Interviewer: This site on fungal prefoldin subunit 2 mixes greasy helix side chains, charged residues and exposed strand backbone. How does a nanobody accommodate all three?

The target is: MSSAATQKPAQAAGQKRQLSEQEAAQLYQSRRSELQGIASKIGELEGEADEHKLVIDTLTEASKADPDRKCFRLIGGVLVERTVKEVLPALQTNLEGLKQILETLLKQYKQKESELQDFQREYAN

The starting nanobody is: QVQLQESGGGLVQAGGSLRLSCAASGTPFSSQNMGWYRQAPGKERELVASIASDGSTIYADSVKGRFTISRDNAKNTVYLQMNSLKPEDTAVYYCAVLLLSRRVLIIFPLYWGQGTQVTVSS

Computed backbone of the complex, before any changes:
């Protein structure tokens, strides 16, 4: 019985794969690029969260004497007038949403990083 | 202490031009976002133009193509060049130091000047 006659079909999905060195290197690079993309998104969202926190702190301090002070929101390229009292809860909600997205992305990054490390060990052997 | 001093207001005929200046002190001007607001009689104060520390600008639709905001960091001064003036541009114009964030999508005036009157006659 030759190994060519018992070749495992690609449609069998979920089965153990044997990769050539060239195929393994290409898959590793693809997965590493995915990790770099997730890391870039995390960095972007961390910057946005930090900027929200700074704005919230500044508006909170500036509005202590008068919470009805006006500000402008940039909504779809249009300036929309609001009060600080109206804006602060919305910014706090946005910040919490950013923190939740960041938590999710960090979990995804750690999982994919661990999977890539396991793959790398298999490839090196 | 932040201080803002406007100048350059006055009476001008429709179609004319004025240049407003705002000298700032008590702040690291080159790192500040600056803006011009105006308040017409019976109306609330509205944003006219802003210029960020990086030089980027935002204009109200009513003044686009007619007004130009600029800054001179060496002189700690922000300018508003107003061309093709209309009677509806009549207002007290105020300089402001701004909290401006494009990521958070907000513009908020932190400090105000005293204002300068602009009157455009028909």
């Amino acid at each position: 019985m030759s190994s060519a006659a018992t070749q495992k079909p690609a449609q069998a999905a979920g089965q153990k794969r044997q990769l050539s060195e060239q195929e393994a290197a290409q898959l590793y690079q693809s997965r590493r690029s995915e990790l770099q993309g997730i890391a870039s998104k995390i960095g972007e969202l961390e910057g946005e969260a930090d900027e929200h926190k700074l704005v919230i702190d500044t508006l909170t301090e500036a509005s202590k004497a008068d919470p009805d002070r006006k500000c402008f929101r940039l909504i779809g390229g249009v300036l929309v007038e609001r009060t600080v009292k109206e804006v602060l809860p919305a910014l706090q909600t946005n910040l919490e949403g950013l923190k939740q997205i960041l938590e999710t992305l960090l979990k995804q990054y750690k999982q994919k990083e661990s999977e890539l490390q396991d793959f790398q060990r298999e490839y090196a052997n | 202490q932040v201080q803002l001093q406007e100048s350059g207001g006055g009476l001008v005929q429709a179609g004319g031009s004025l240049r407003l200046s705002c000298a700032a002190s008590g702040t690291p001007f080159s790192s500040q976002n600056m803006g011009w607001y105006r308040q017409a009689p019976g109306k609330e104060r509205e944003l006219v133009a802003s210029i960020a520390s990086d030089g980027s600008t935002i204009y109200a639709d009513s003044v686009k193509g007619r007004f130009t905001i600029s800054r001179d960091n060496a002189k700690n001064t922000v300018y508003l060049q107003m061309n093709s003036l209309k009677p509806e541009d009549t207002a007290v114009y105020y300089c402001a130091v701004l909290l401006l964030s494009r990521r958070v999508l907000i513009i908020f005036p932190l400090y105000w000047g005293q204002g300068t009157q602009v009157t455009v006659s028909s």

Designer: Mostly through its CDR3 loop. All structures and binding effects here are computed, not measured. Numbering is sequential along each chain, and replacements are the binder's, in CDR3 unless noted.

Interviewer: Is I107V predicted to strengthen or weaken binding?

Designer: Neither; predicted binding stays about the same. Valine loses contact with target L74 but keeps the backbone hydrogen bond to target F72, which may matter more. The start remains the working design.

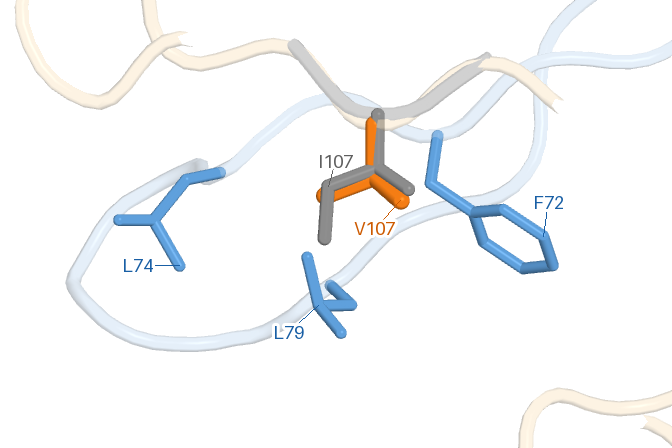
I107V beside target F72, L74 and L79, with the old side chain gray, the new orange and target residues blue. Throughout, dashed lines are the polar contacts of just the one model drawn; a bond that most other predictions lack is treated as absent in the text.

Interviewer: Estimate whether P28I/L99F improves, impairs or maintains binding.

Designer: It likely impairs it greatly. P28, in CDR1, has no lasting target contact, while L99 lies against target V55, T58 and L59. The variant cannot be placed reliably, so contacts cannot assign blame.

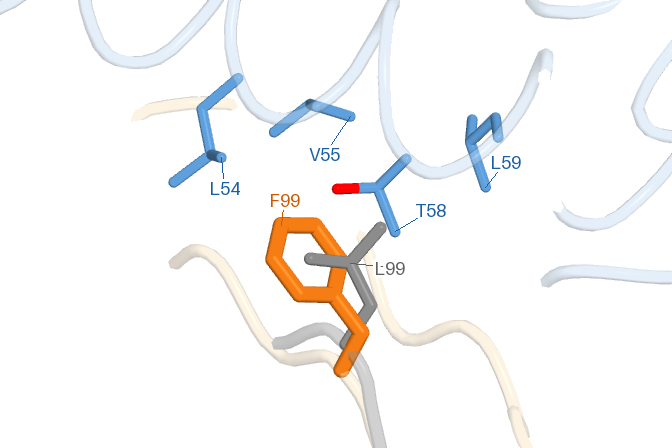
L99F with target L54, V55, T58 and L59.

Interviewer: Does the nanobody bind better with L99F alone?

Designer: No, predicted binding is worse. The ring keeps target V55 and T58 but loses L59, and binder R103 loses its salt bridge to target E51. The extra bulk may shift the loop.

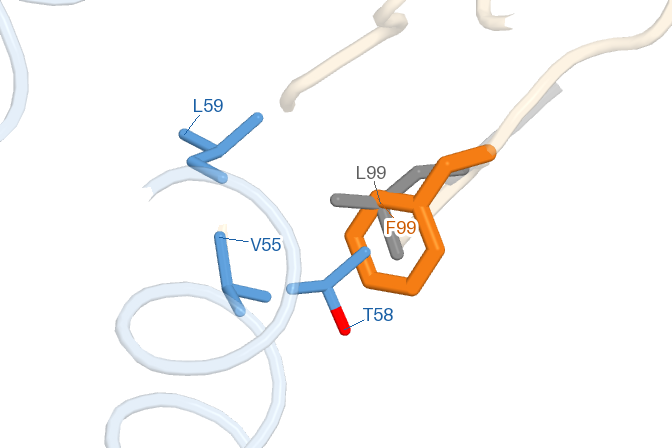
L99F with target V55, T58 and L59.

Interviewer: Does binding get worse or better with L105K/F108H?

Designer: Worse, most likely. Lysine preserves leucine's contacts. Histidine hydrogen-bonds to the backbone of target K70 but gives up phenylalanine's packing against A62, K70 and V84. A smaller polar ring may suit that patch poorly, though neither replacement is isolated.

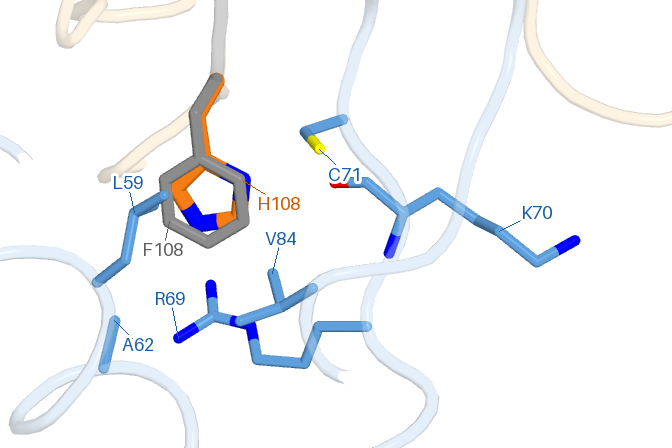
F108H among target L59, A62, K70 and V84.

Interviewer: Is S101G/L110Y predicted to strengthen or weaken binding?

Designer: Predicted to weaken it. Tyrosine hydrogen-bonds to target T58, which leucine only grazes, but glycine removes serine's hydrogen bond to target E51. The E51 salt bridge and two backbone bonds to target R73 also disappear, perhaps because glycine loosens the loop.

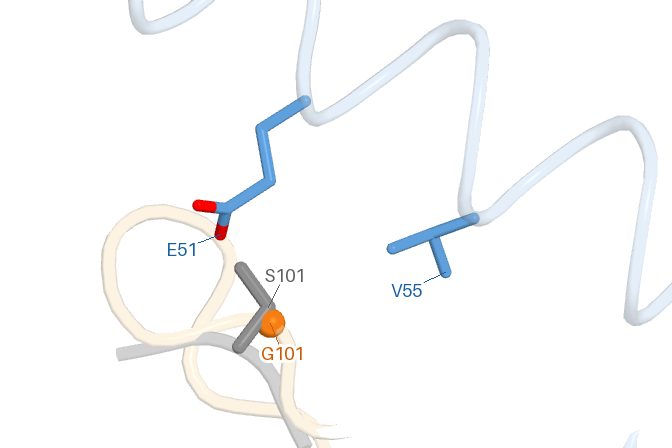
S101G with target E51 and V55.

Interviewer: What is your estimate for L105V/I106G?

Designer: It likely impairs binding severely, and no dependable complex emerges. L105 normally rests on target L74, and I106 on target V55, C71 and R73. Glycine could leave a cavity, but valine may contribute too.

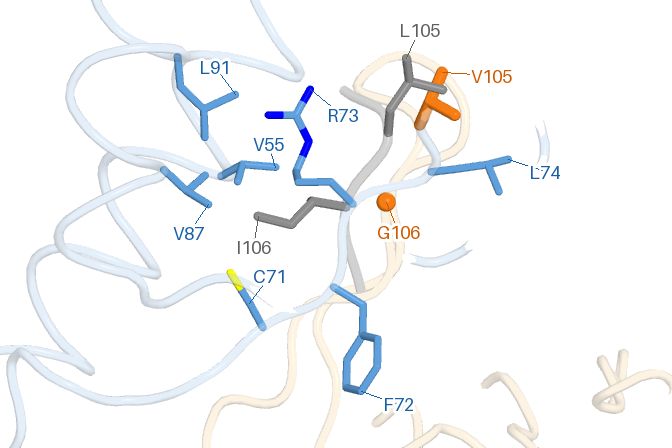
L105V/I106G near target V55, C71, R73 and L74.

Interviewer: Does it bind better with L99F/L105G?

Designer: Yes, it is predicted to, and this becomes the working design. Glycine sheds the packing against target L74 but keeps the backbone bonds to R73 and L74. F99 again contacts target V55 and T58, while binder R103 trades its salt bridge for contacts with target E44 and E48. Since L99F alone hurts, glycine makes the difference here, possibly by letting the loop accommodate the ring.

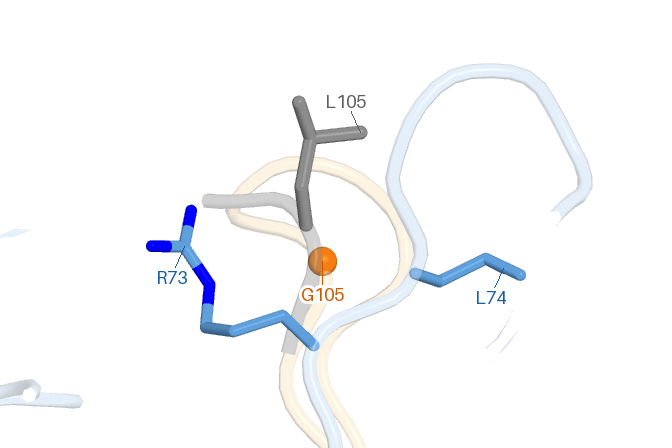
L105G beside target R73 and L74.

Interviewer: Can you tell whether binding gets worse or better with L98E?

Designer: Better, most likely, so it is carried forward. Neither residue holds a contact with the target, and binder I106 merely loses touch with target L59. The contacts don't explain this gain.

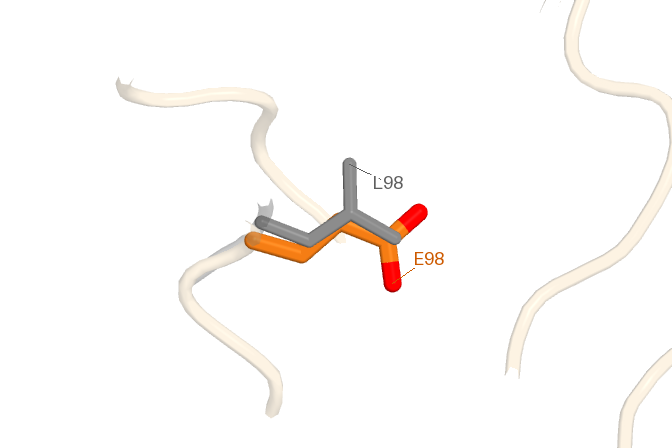
L98E, with no target residue close enough to draw.

Interviewer: Is F108N expected to strengthen or weaken binding?

Designer: Expected to weaken it sharply. Phenylalanine touches target L59, A62, R69, K70, C71 and V84; asparagine retains only L59 and C71. A small amide probably covers this largely nonpolar patch poorly, and costs energy to remove from water.

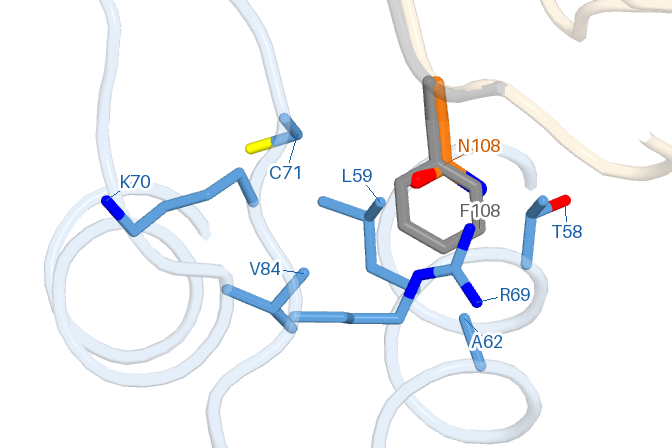
F108N among target L59, A62, R69, C71 and V84.

Interviewer: Would S101N/I106R improve, impair or maintain binding?

Designer: Likely impair it greatly, with no trustworthy placement. Arginine puts a charge where isoleucine meets target V55 and positively charged R73, and asparagine may disturb serine's bond to target E51. Either could be responsible.

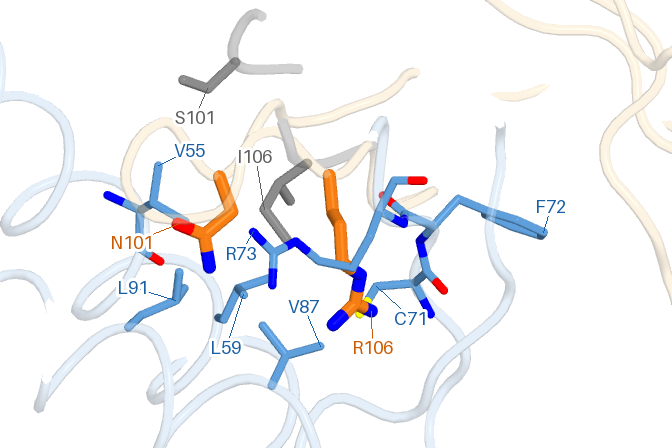
S101N/I106R laid onto the earlier design's pose, near target V55, C71 and R73.

Interviewer: Is binding better with R103E/G105I?

Designer: No, far worse in the prediction. Arginine's hydrogen bonds to the backbone of target E44 and G47 vanish, and glutamate sits near target E48, suggesting repulsion. Isoleucine contacts target L74 but loses the backbone bond to it, so both replacements may cost something.

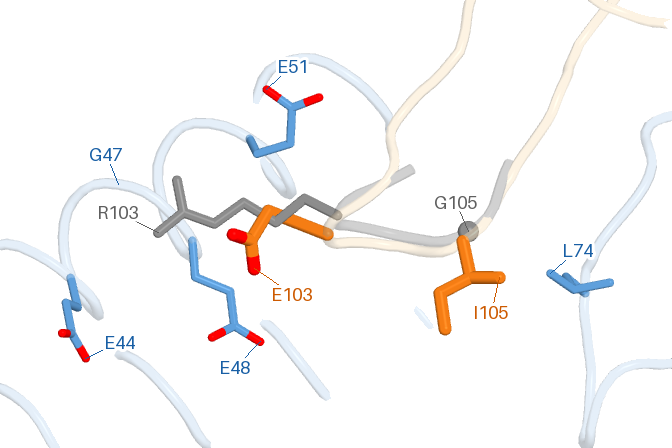
R103E/G105I with target E44, G47, E48, E51 and L74.

Interviewer: Worse or better with V104N/F108W?

Designer: Much worse, most likely, and the binding geometry is uncertain. V104 nestles against target E51, H52 and V55, where asparagine may be too polar, while tryptophan may overcrowd the patch around target L59. This step cannot separate them.

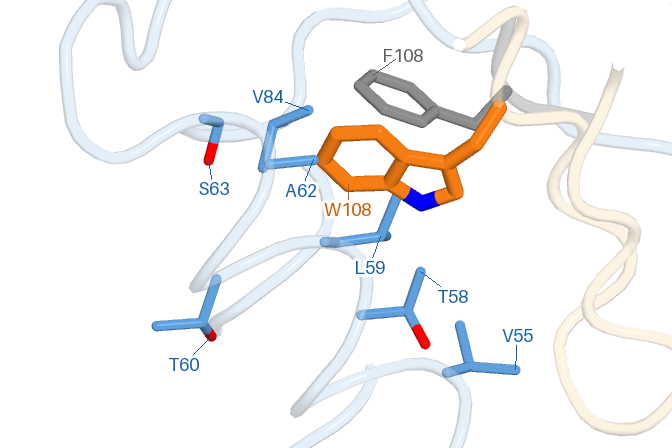
F108W laid onto the earlier design's pose, near target T58, L59, A62 and V84.

Interviewer: Is I106F/F108L predicted to strengthen or weaken binding?

Designer: Predicted to strengthen it, and both join the working design. I106 contacts target V55 and R73, whereas F106 reaches V55, L59, C71 and V87. L108 keeps only target R69. The new ring seems to take over some hydrophobic packing from position 108, though the credit belongs to the pair.

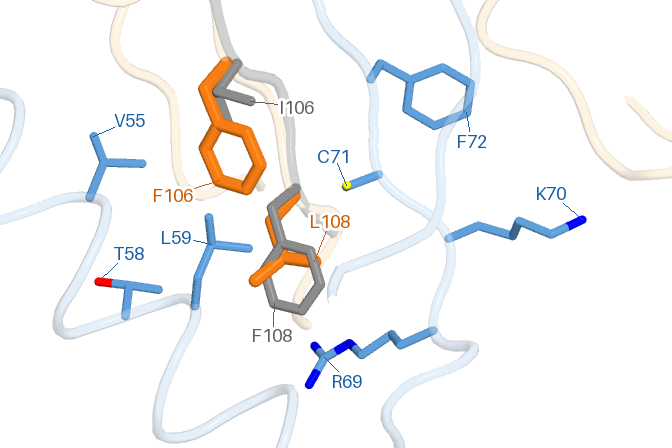
I106F/F108L with target V55, L59, R69 and C71.

Interviewer: Estimate the effect of F106W/L110W.

Designer: It likely impairs binding badly, leaving no credible docked arrangement. Tryptophan may not fit where F106 sits between target V55 and V87. L110 only brushes target R69, but added bulk there could also interfere.

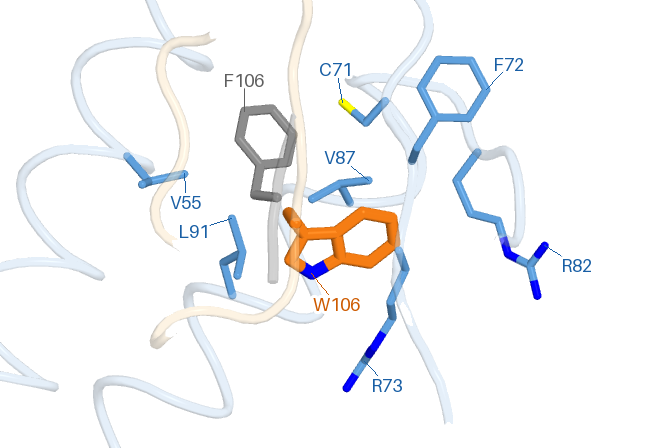
F106W among target V55, C71, V87 and L91.

Interviewer: Does the nanobody bind better with I58Y/P109A?

Designer: No, modelled binding is far worse. In CDR2, tyrosine keeps isoleucine's contact with target L74 but loses L79. Alanine keeps the backbone bond to target R69 but loses proline's packing against F72. Both reduce coverage of the target's strands, and losing proline may also relax the loop.

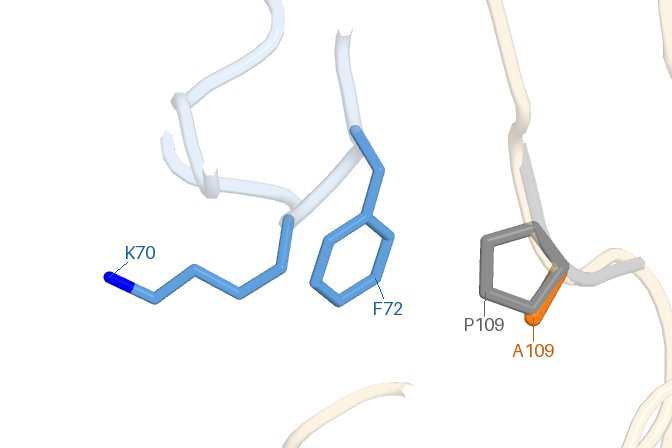
P109A beside target K70 and F72.

Interviewer: Does V104Q/I107V make binding worse or better?

Designer: Much worse, most likely. Glutamine gains a hydrogen bond to target H52 but forfeits valine's packing against E51, V55 and L91. Position 107 keeps its backbone bond, and I107V is neutral in the starting design, so glutamine is the likelier cause.

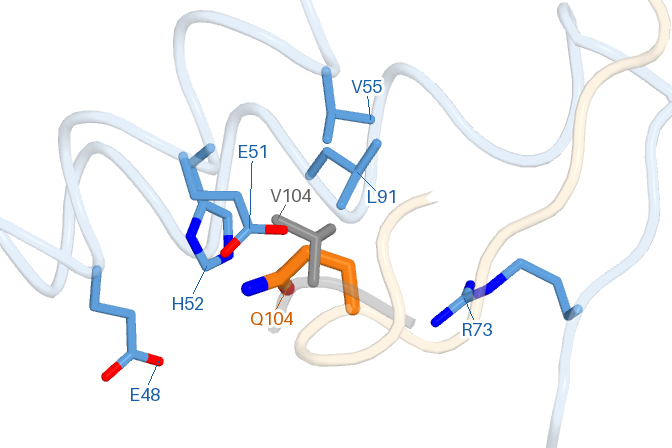
V104Q with target E51, H52, V55 and L91.

Interviewer: Is F106L/L108F predicted to strengthen or weaken binding?

Designer: Predicted to weaken it. F108 recovers its broad contacts, but L106 loses target V55 and V87, and binder V104 loses target L91. The ring appears more useful at 106 than at 108.

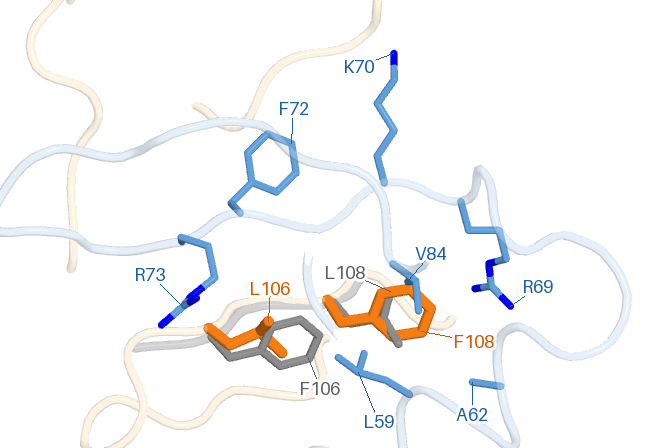
F106L/L108F with target L59, A62, R69 and V84.

Interviewer: Which design comes out best overall?

Designer: The one carrying L98E/L99F/L105G/I106F/F108L. Its predicted binding is far better than the start's, with a confidently modelled interface.

Its sequence is: QVQLQESGGGLVQAGGSLRLSCAASGTPFSSQNMGWYRQAPGKERELVASIASDGSTIYADSVKGRFTISRDNAKNTVYLQMNSLKPEDTAVYYCAVEFLSRRVGFILPLYWGQGTQVTVSS

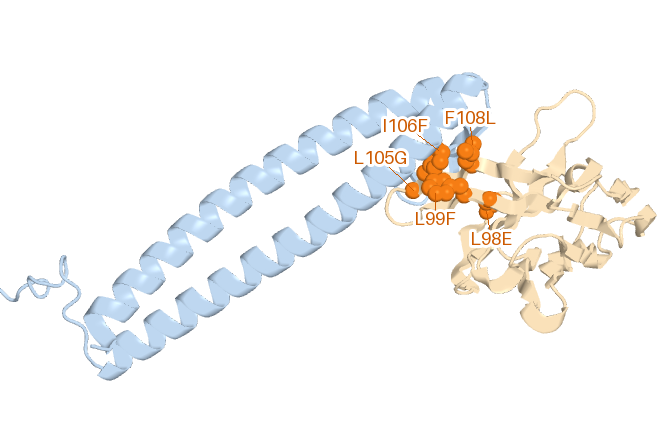
The final complex, target pale blue and binder pale orange, with side chains that differ from the start as orange spheres.

Interviewer: What does this target want from a binder?

Designer: The predictions favor a hydrophobic cluster around target V55, formed by binder F99, compact V104 and aromatic F106. Combinations matter: F99 is favored alongside flexible G105, and F106 alongside L108. The backbone of binder residues 104, 105 and 107 hydrogen-bonds to the target strand from F72 to L74, while binder I58 and P109 cover nonpolar strand side chains.

At the target's acidic helix face, around E48 and E51, the predictions favor hydrogen-bonding S101 and positive R103 on the binder. They also favor E98, for no evident contact reason. They disfavor polar residues at 108 and, on the evidence of paired replacements, amides at 104, negative charge at 103, and glycine, arginine or tryptophan at 106.